# A nanobody against a MarR-type protein from Actinoplanes

The target is a helix-turn-helix MarR-type domain-containing protein from Actinoplanes. All structures and binding effects here are model predictions, and experiments might show otherwise.

Target sequence: MTAVRALVTEAVALRRTLSRRSGLTETELDALDHLVESPSTPSELARLLDVSTAASTGVVDRLERRGHVERRKHPTDRRRLEIHVTDHGRAELLRYLTPMLHALTELDQRMSPDERATVIRFLTGAQAAFRAVDGR

Starting nanobody: QVQLQESGGGSVQAGGSLRLSCVASGSSVNFDYFDWYRQAPGKQRELVAGIFNNGNAEYGDFVKGRFTISRDNAKNTVYLQMDSLKPEDTAVYYCAAIDLLRIERGIQYWGHGTQVTVSS

A model of the two together, with the target as the first chain:
Amino acid sequence: MTAVRALVTEAVALRRTLSRRSGLTETELDALDHLVESPSTPSELARLLDVSTAASTGVVDRLERRGHVERRKHPTDRRRLEIHVTDHGRAELLRYLTPMLHALTELDQRMSPDERATVIRFLTGAQAAFRAVDGR
Amino acid sequence: QVQLQESGGGSVQAGGSLRLSCVASGSSVNFDYFDWYRQAPGKQRELVAGIFNNGNAEYGDFVKGRFTISRDNAKNTVYLQMDSLKPEDTAVYYCAAIDLLRIERGIQYWGHGTQVTVSS
Repeated sequence: MTAVRALVTEAVALRRTLSRRSGLTETELDALDHLVESPSTPSELARLLDVSTAASTGVVDRLERRGHVERRKHPTDRRRLEIHVTDHGRAELLRYLTPMLHALTELDQRMSPDERATVIRFLTGAQAAFRAVDGR
Repeated sequence: QVQLQESGGGSVQAGGSLRLSCVASGSSVNFDYFDWYRQAPGKQRELVAGIFNNGNAEYGDFVKGRFTISRDNAKNTVYLQMDSLKPEDTAVYYCAAIDLLRIERGIQYWGHGTQVTVSS
């Protein structure tokens, strides 16, 4: 239990570190997280971020000025725009994460197959335990 | 299904050069990041170089100035130019790729490796 709590604490701290080092607000990082997973219209992004349309537009404008996102025509409705993460935006997000990814790669290489299976079983159970707070 | 195929390994005398290639194929069109790792007998894998989709590159401390990583996004291929090779560079060289859409699943794709042997 102590190890799980410590890991969660570090994951939360990672968000703050990424914000500080990138110069992006946490809301801007949240926008990028959503957009990496799926391009969105401005109204969809406002809803995902739980902010006003005006606030969402401001976030997108700042990210666009930095070259992290761009507006493209919607694939099925030419009158609408979709917001996409650029190659630059993807590289900037990943640049701050690569030290962690390299450290995790080294950790994984030191594990036997049995140890890896045990860790996967535990982490899967921990995920289910966290979801239980919301009833699933 | 993602597959990585390394090529260009082989034997060379000290001071020589080799160029490694790694071609990525599968459902992903572009990978956000490629790495080269190497593993000498009895040693842990160590990072050699990495390259982002925009061409920015990073290098392990020991290879600065001798190796150059590059990529051709149109071919989904990453290269490692190795110059001024030393016997200490003898290792199996592995290509790895990361797709940012898969990072939350912990998916890093690996090639099977290509042997580089540098004789004195």

Numbering is sequential along each chain, with no antibody scheme applied.

The nanobody lies against target helices. Its CDR1 supplies Asp32, salt-bridged to target Arg90, and Tyr33 and Asp35, both hydrogen-bonded to target His102. Phe52 in CDR2 covers target Ala91, Leu94, Arg95 and Thr98. CDR3 reaches target Val36, Glu37, Leu97 and Leu101, while the framework meets target Thr105, Gln109 and Arg110. Every substitution is in the binder and is made on the current lead, initially this design.

## Across the three loops

Problem: What follows from methionine in place of Asp32, tyrosine in place of Glu58 and alanine in place of Ile98?

Solution: The design ranks worse. Its pose shifts, and Tyr58 in CDR2 meets target Thr105 and Gln109, which the glutamate did not. However, Met32 gives up the salt bridge to target Arg90, and little Ala98 in CDR3 loses target Leu101. Either loss could matter.

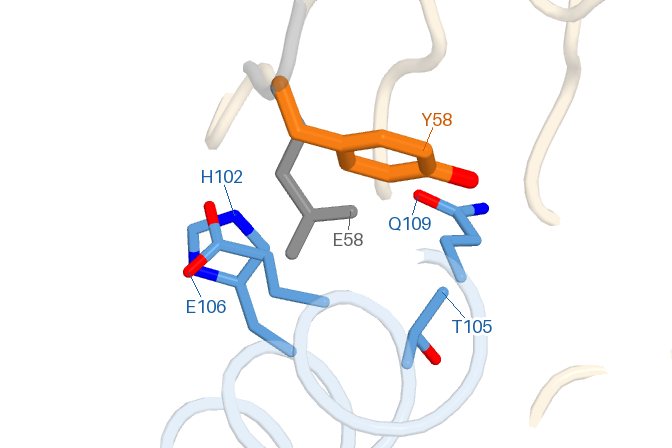
Tyrosine in place of Glu58 near target Thr105 and Gln109, with the old binder overlaid on the new pose (old side chain gray, new orange, target blue). Here and below, any dashes link polar atoms that lie close in one sampled model; only those that persist from model to model count as bonds in the text.

Problem: How does the binder fare with histidine in place of Tyr33, arginine in place of Glu58 and methionine in place of Leu101?

Solution: Predicted affinity falls sharply, and no reliable pose emerges. Tyr33 had lain against target Leu94, Thr98 and His102, and binder Leu101 against target Val36 and Glu37, while Glu58 only grazed the surface. The blame cannot be divided.

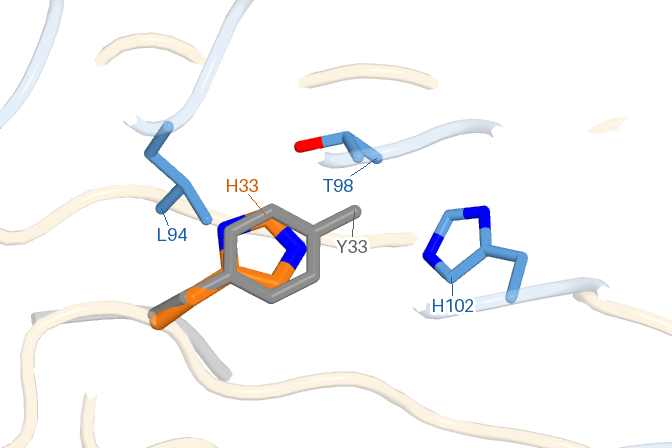
Histidine in place of Tyr33, with target Leu94, Thr98 and His102.

## CDR2 and the loops beside it

Problem: What does aspartate in place of Asn54 do?

Solution: The ranking hardly moves. Asparagine skimmed target His88 and Ala91, whereas aspartate rests on target Asp87 and Ala91. Closer contact may be offset by like charges meeting.

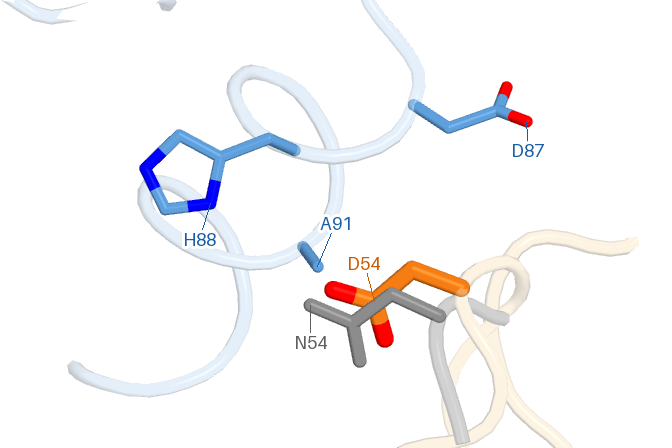
Aspartate in place of Asn54, with target Asp87, His88 and Ala91.

Problem: Now take tyrosine in place of Phe52, valine in place of Ile98 and phenylalanine in place of Glu104. What happens?

Solution: Predicted affinity rises, and all three enter the current lead. Tyr52 keeps the ring's contacts and adds a hydrogen bond to target Thr98. Phe104 in CDR3 finds target Leu97, where glutamate had no lasting partner, though the shorter Val98 only brushes target Leu101. The hydroxyl and new ring are plausible contributors, but neither is isolated here.

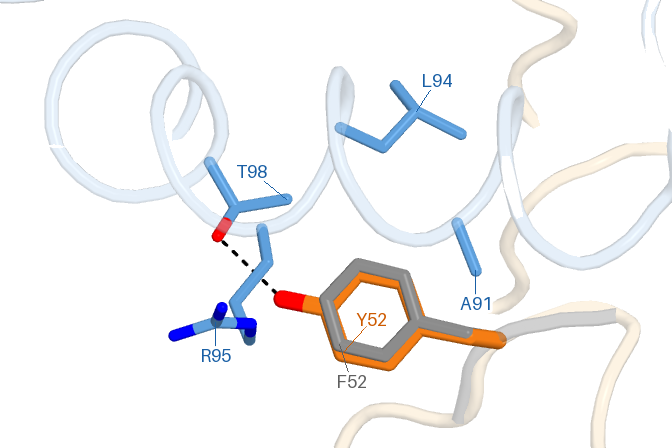
Tyrosine in place of Phe52, with target Ala91, Leu94, Arg95 and Thr98.

Problem: Does leucine in place of Ile103, in CDR3, matter?

Solution: It ranks about level, so isoleucine stays. Leucine keeps target Leu97 and Leu101 but releases target Leu94, a contact that appears dispensable at this position.

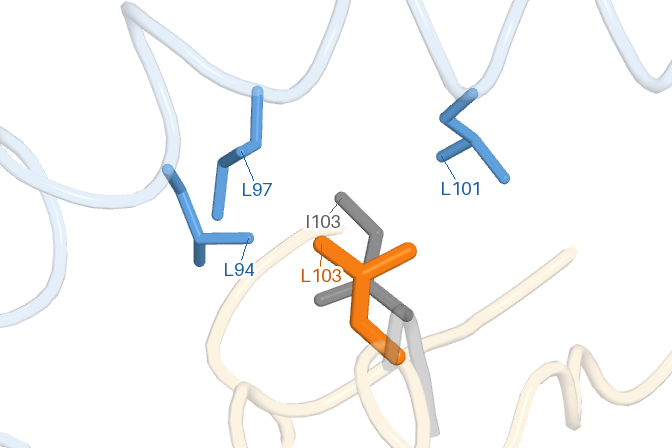
Leucine in place of Ile103, with target Leu94, Leu97 and Leu101.

Problem: What about isoleucine in place of Asn56?

Solution: Predicted affinity holds steady. This CDR2 position goes from no stable contact to grazing target Arg95, probably burying little of the added hydrocarbon.

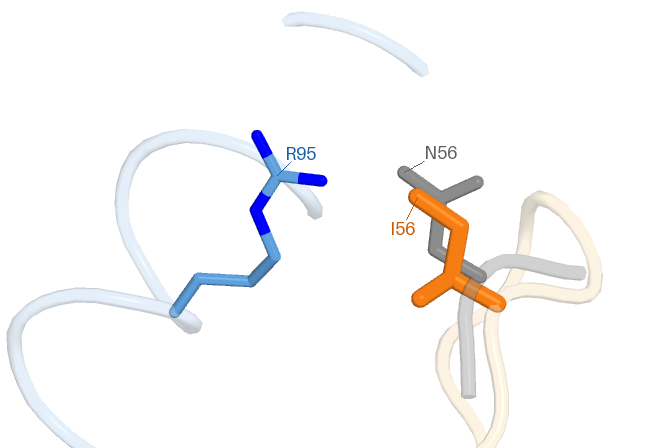
Isoleucine in place of Asn56, with target Arg95.

Problem: And threonine in place of Asn30, in CDR1?

Solution: The ranking is essentially unchanged. Neither side chain engages the target consistently, although binder Leu100 regains a contact with target Arg90.

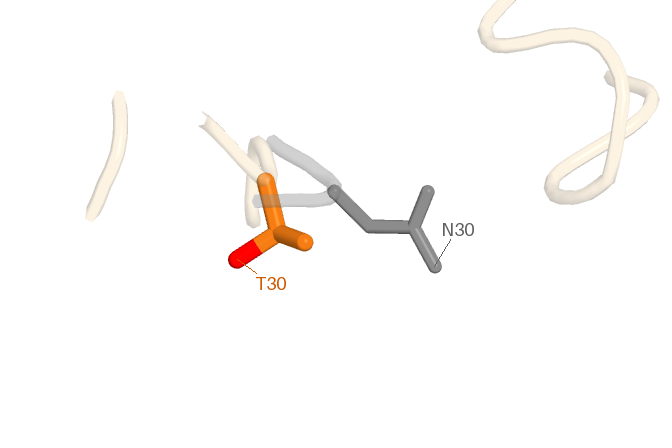
Threonine in place of Asn30, with no target residue near enough to draw.

## CDR3 and its neighbours

Problem: What comes of isoleucine in place of Tyr52, tyrosine in place of Leu100 and tryptophan in place of Ile103?

Solution: This combination ranks far worse. Tyr100 adds target Leu93 and Leu97 to the leucine's contacts, and Trp103 shifts to target Leu101 and Leu104. Ile52, however, retains only target Ala91 and loses the hydrogen bond. Removing that ring may be costly, or the bulkier CDR3 may fit poorly.

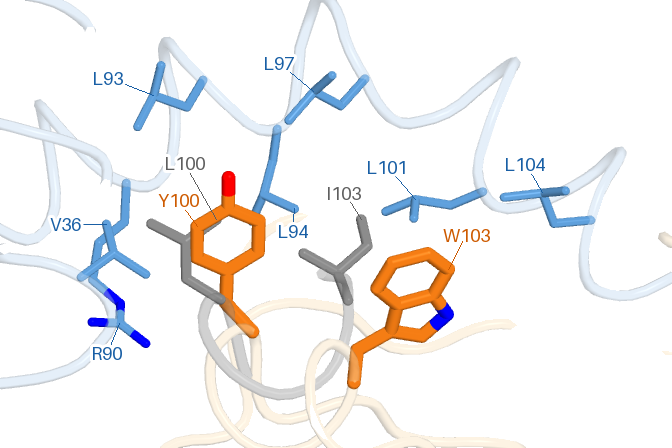
Tyrosine in place of Leu100 and tryptophan in place of Ile103, with target residues including Val36, Leu93, Leu97 and Leu101.

Problem: How does methionine in place of Ile103 compare?

Solution: It ranks much the same. Of target Leu94, Leu97 and Leu101, it keeps only Leu97, suggesting that this position tolerates different medium-sized nonpolar side chains.

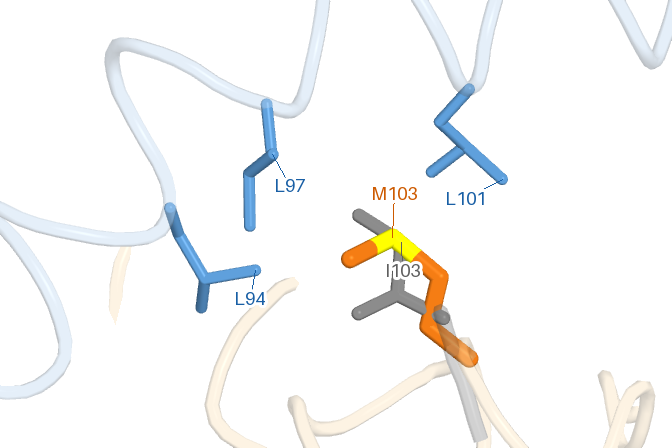
Methionine in place of Ile103, with target Leu94, Leu97 and Leu101.

## Around target Asp87 and Arg90

Problem: What is the effect of isoleucine in place of Asn53?

Solution: The design ranks better and becomes the current lead. Both side chains rest against target Asp87 from CDR2, so the contacts do not explain the gain.

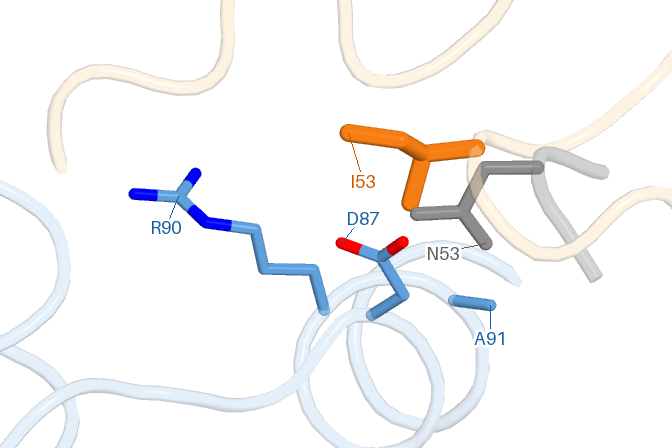
Isoleucine in place of Asn53, with target Asp87, Arg90 and Ala91.

Problem: What is the effect of leucine in place of Asp32?

Solution: Predicted affinity falls steeply, with no dependable pose. Leucine is similar in size to aspartate but cannot form its salt bridge with target Arg90. Since this substitution stands alone, it suggests that the charge pair anchors CDR1.

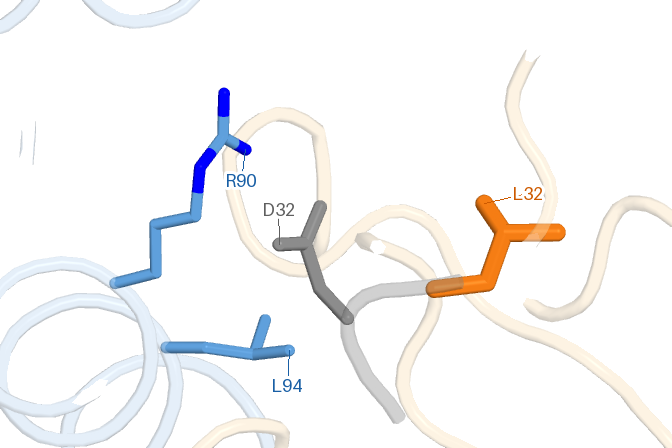
Leucine in place of Asp32, overlaid on the earlier pose, with target Arg90 and Leu94.

## The CDR3 tip and the central helix

Problem: How does tryptophan in place of Arg102 fare?

Solution: The ranking stays about level, and arginine is retained. Tryptophan loses the salt bridge to target Glu37 and finds no steady partner. In this design, that charge pair seems to contribute little.

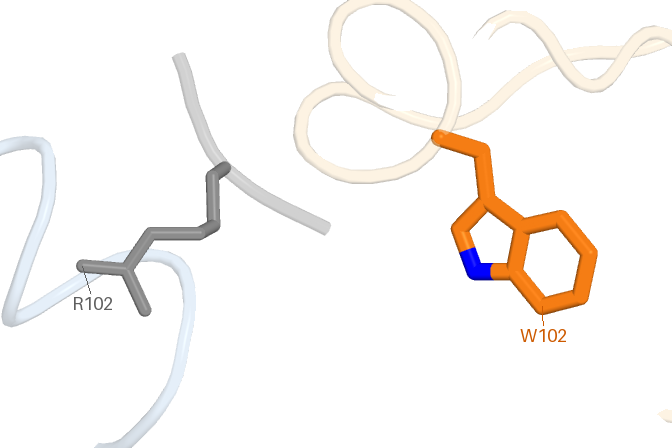
Tryptophan in place of Arg102, with the old binder overlaid on the new pose and no target residue near enough to draw.

Problem: Consider serine in place of Asp32, glutamine in place of Tyr52 and tyrosine in place of Phe104. What results?

Solution: The variant ranks far worse, and its pose is uncertain. It removes the charge facing target Arg90 and the ring over target Leu94 and Thr98, and alters the ring that now touches target Leu14. Given the leucine trial, losing Asp32 might suffice.

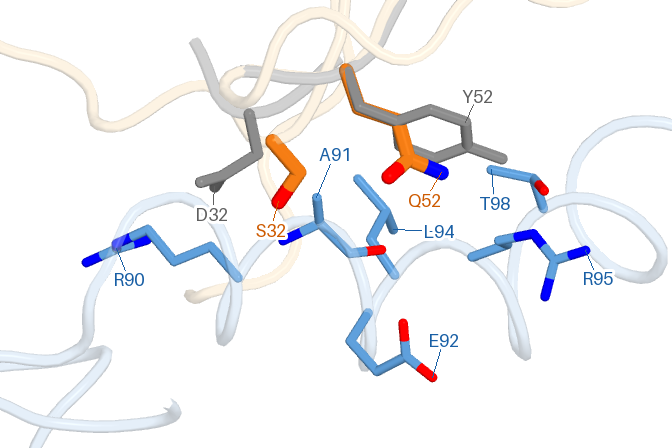
Glutamine in place of Tyr52 and serine in place of Asp32, overlaid on the earlier pose, with target residues including Arg90, Leu94 and Thr98.

Problem: What happens with glutamate in place of Phe104, restoring the original residue?

Solution: Predicted affinity barely changes. Contact with target Leu14 disappears and the negative charge comes near target Asp33. Both look unfavorable, so the contacts leave this result unexplained, but it argues against crediting Phe104 for the earlier gain.

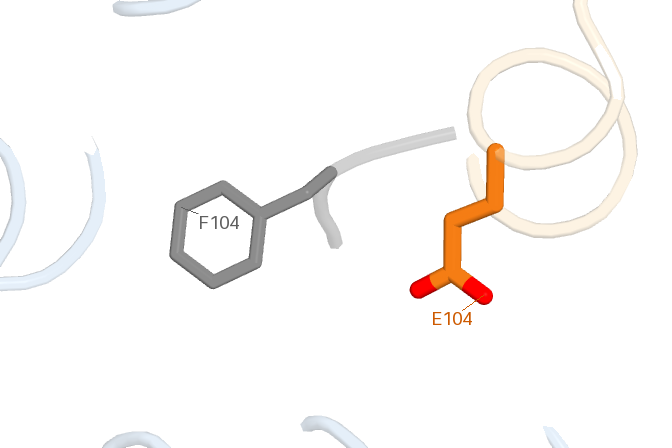
Glutamate in place of Phe104, with the old binder overlaid on the new pose and no target residue near enough to draw.

Problem: How does leucine in place of Ile103 behave in the current lead?

Solution: Again the ranking is about even. Isoleucine now only skims target Leu97, and leucine sits more firmly against it without evident benefit.

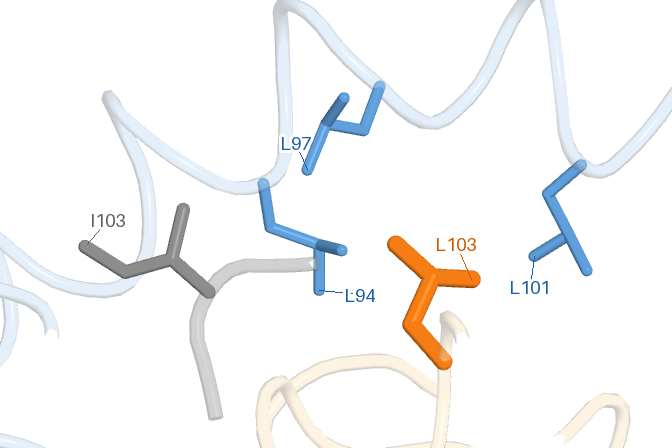
Leucine in place of Ile103, with the old binder overlaid on the new pose, beside target Leu94, Leu97 and Leu101.

Problem: What about methionine in place of Phe104?

Solution: Predicted affinity is little altered, so phenylalanine stays. The side chain trades target Leu14 for Leu97. With glutamate also tolerated, this position appears undemanding.

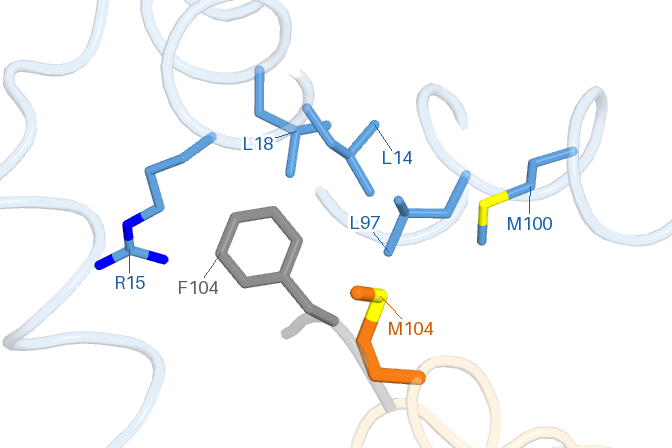
Methionine in place of Phe104, with target residues including Leu14, Leu18 and Leu97.

Problem: What does leucine in place of Gly106 do?

Solution: Predicted affinity rises, giving a new current lead. Glycine had no steady contact, while leucine meets target Leu94, a natural nonpolar partner. Elsewhere in CDR3, the Leu100 backbone hydrogen-bonds to target Arg90, and Arg102 hydrogen-bonds to the backbone of target Asp33 and lies against target Glu37. Leucine may both bury surface and settle the loop.

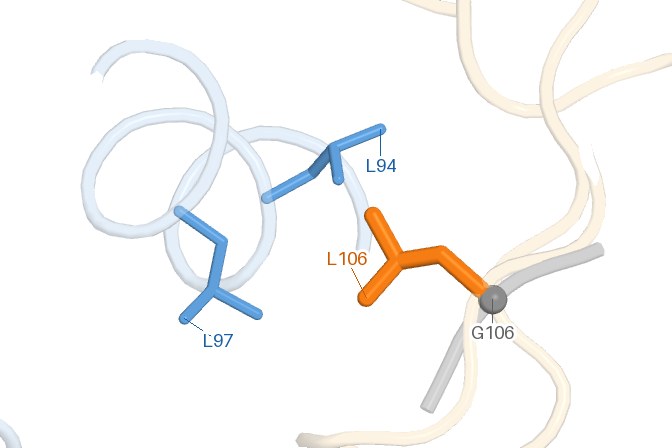
Leucine in place of Gly106, with target Leu94 and Leu97.

Problem: What follows from histidine in place of Asp35, asparagine in place of Tyr52 and asparagine in place of Arg102?

Solution: The design ranks far worse. His35 touches target Leu101 but loses the hydrogen bond to target His102. Asn52 only brushes target Ala91 and Leu94, and Asn102 gives up salt bridges to target Asp33 and Glu37. Any of these losses could contribute.

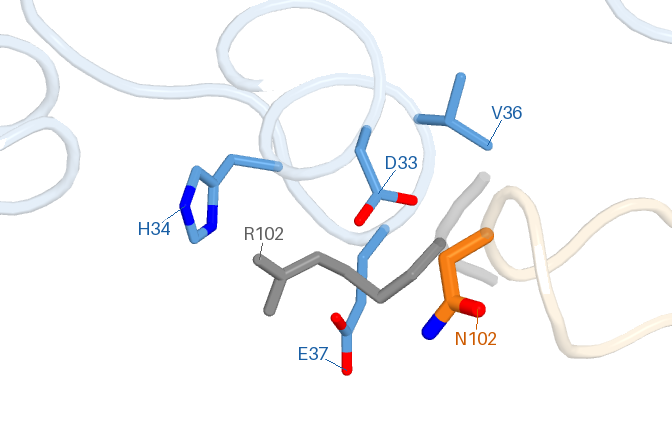
Asparagine in place of Arg102, with target Asp33, His34, Val36 and Glu37.

## The whole interface

The best design carries Tyr52, Ile53, Val98, Phe104 and Leu106. It ranks far better than the start, with a confidently modelled interface.

Final nanobody: QVQLQESGGGSVQAGGSLRLSCVASGSSVNFDYFDWYRQAPGKQRELVAGIYINGNAEYGDFVKGRFTISRDNAKNTVYLQMDSLKPEDTAVYYCAAVDLLRIFRLIQYWGHGTQVTVSS

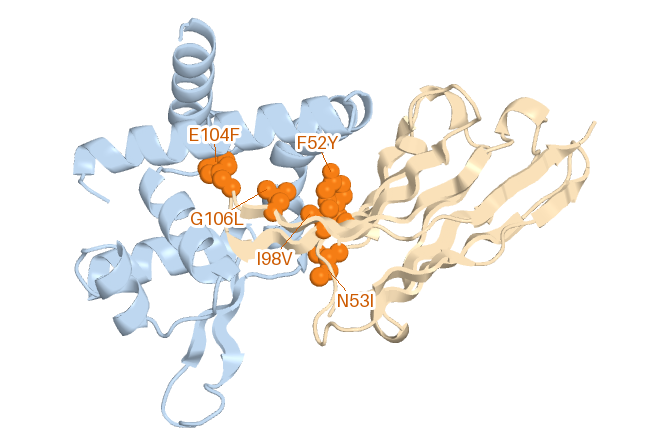
The final complex, with the target pale blue, the binder pale orange and side chains that differ from the start as orange spheres.

The predictions favor aspartate at binder position 32, facing target Arg90, and an aromatic ring at 52, probably best as tyrosine bonded to target Thr98. Every variant that removes the charge or the ring ranks worse, although only position 32 is tested alone. Isoleucine at 53 and leucine at 106, the latter against target Leu94, each raise predicted affinity independently.

Tyr33 and Asp35, bonded to target His102, seem worth keeping, though they change only in combinations. Positions 30, 54, 56 and 102 to 104 tolerate the single substitutions tried. Those trials precede Leu106, however, and the final CDR3 is more engaged: Arg102 pairs with target Asp33 and Glu37, Ile103 reaches target Leu29, Leu32 and Leu93, and Phe104 meets target Leu14, Arg15, Leu18 and Leu97.

Above all, the predictions argue against neutralizing Asp32 or giving up the ring at 52, even when accompanying substitutions add contacts elsewhere.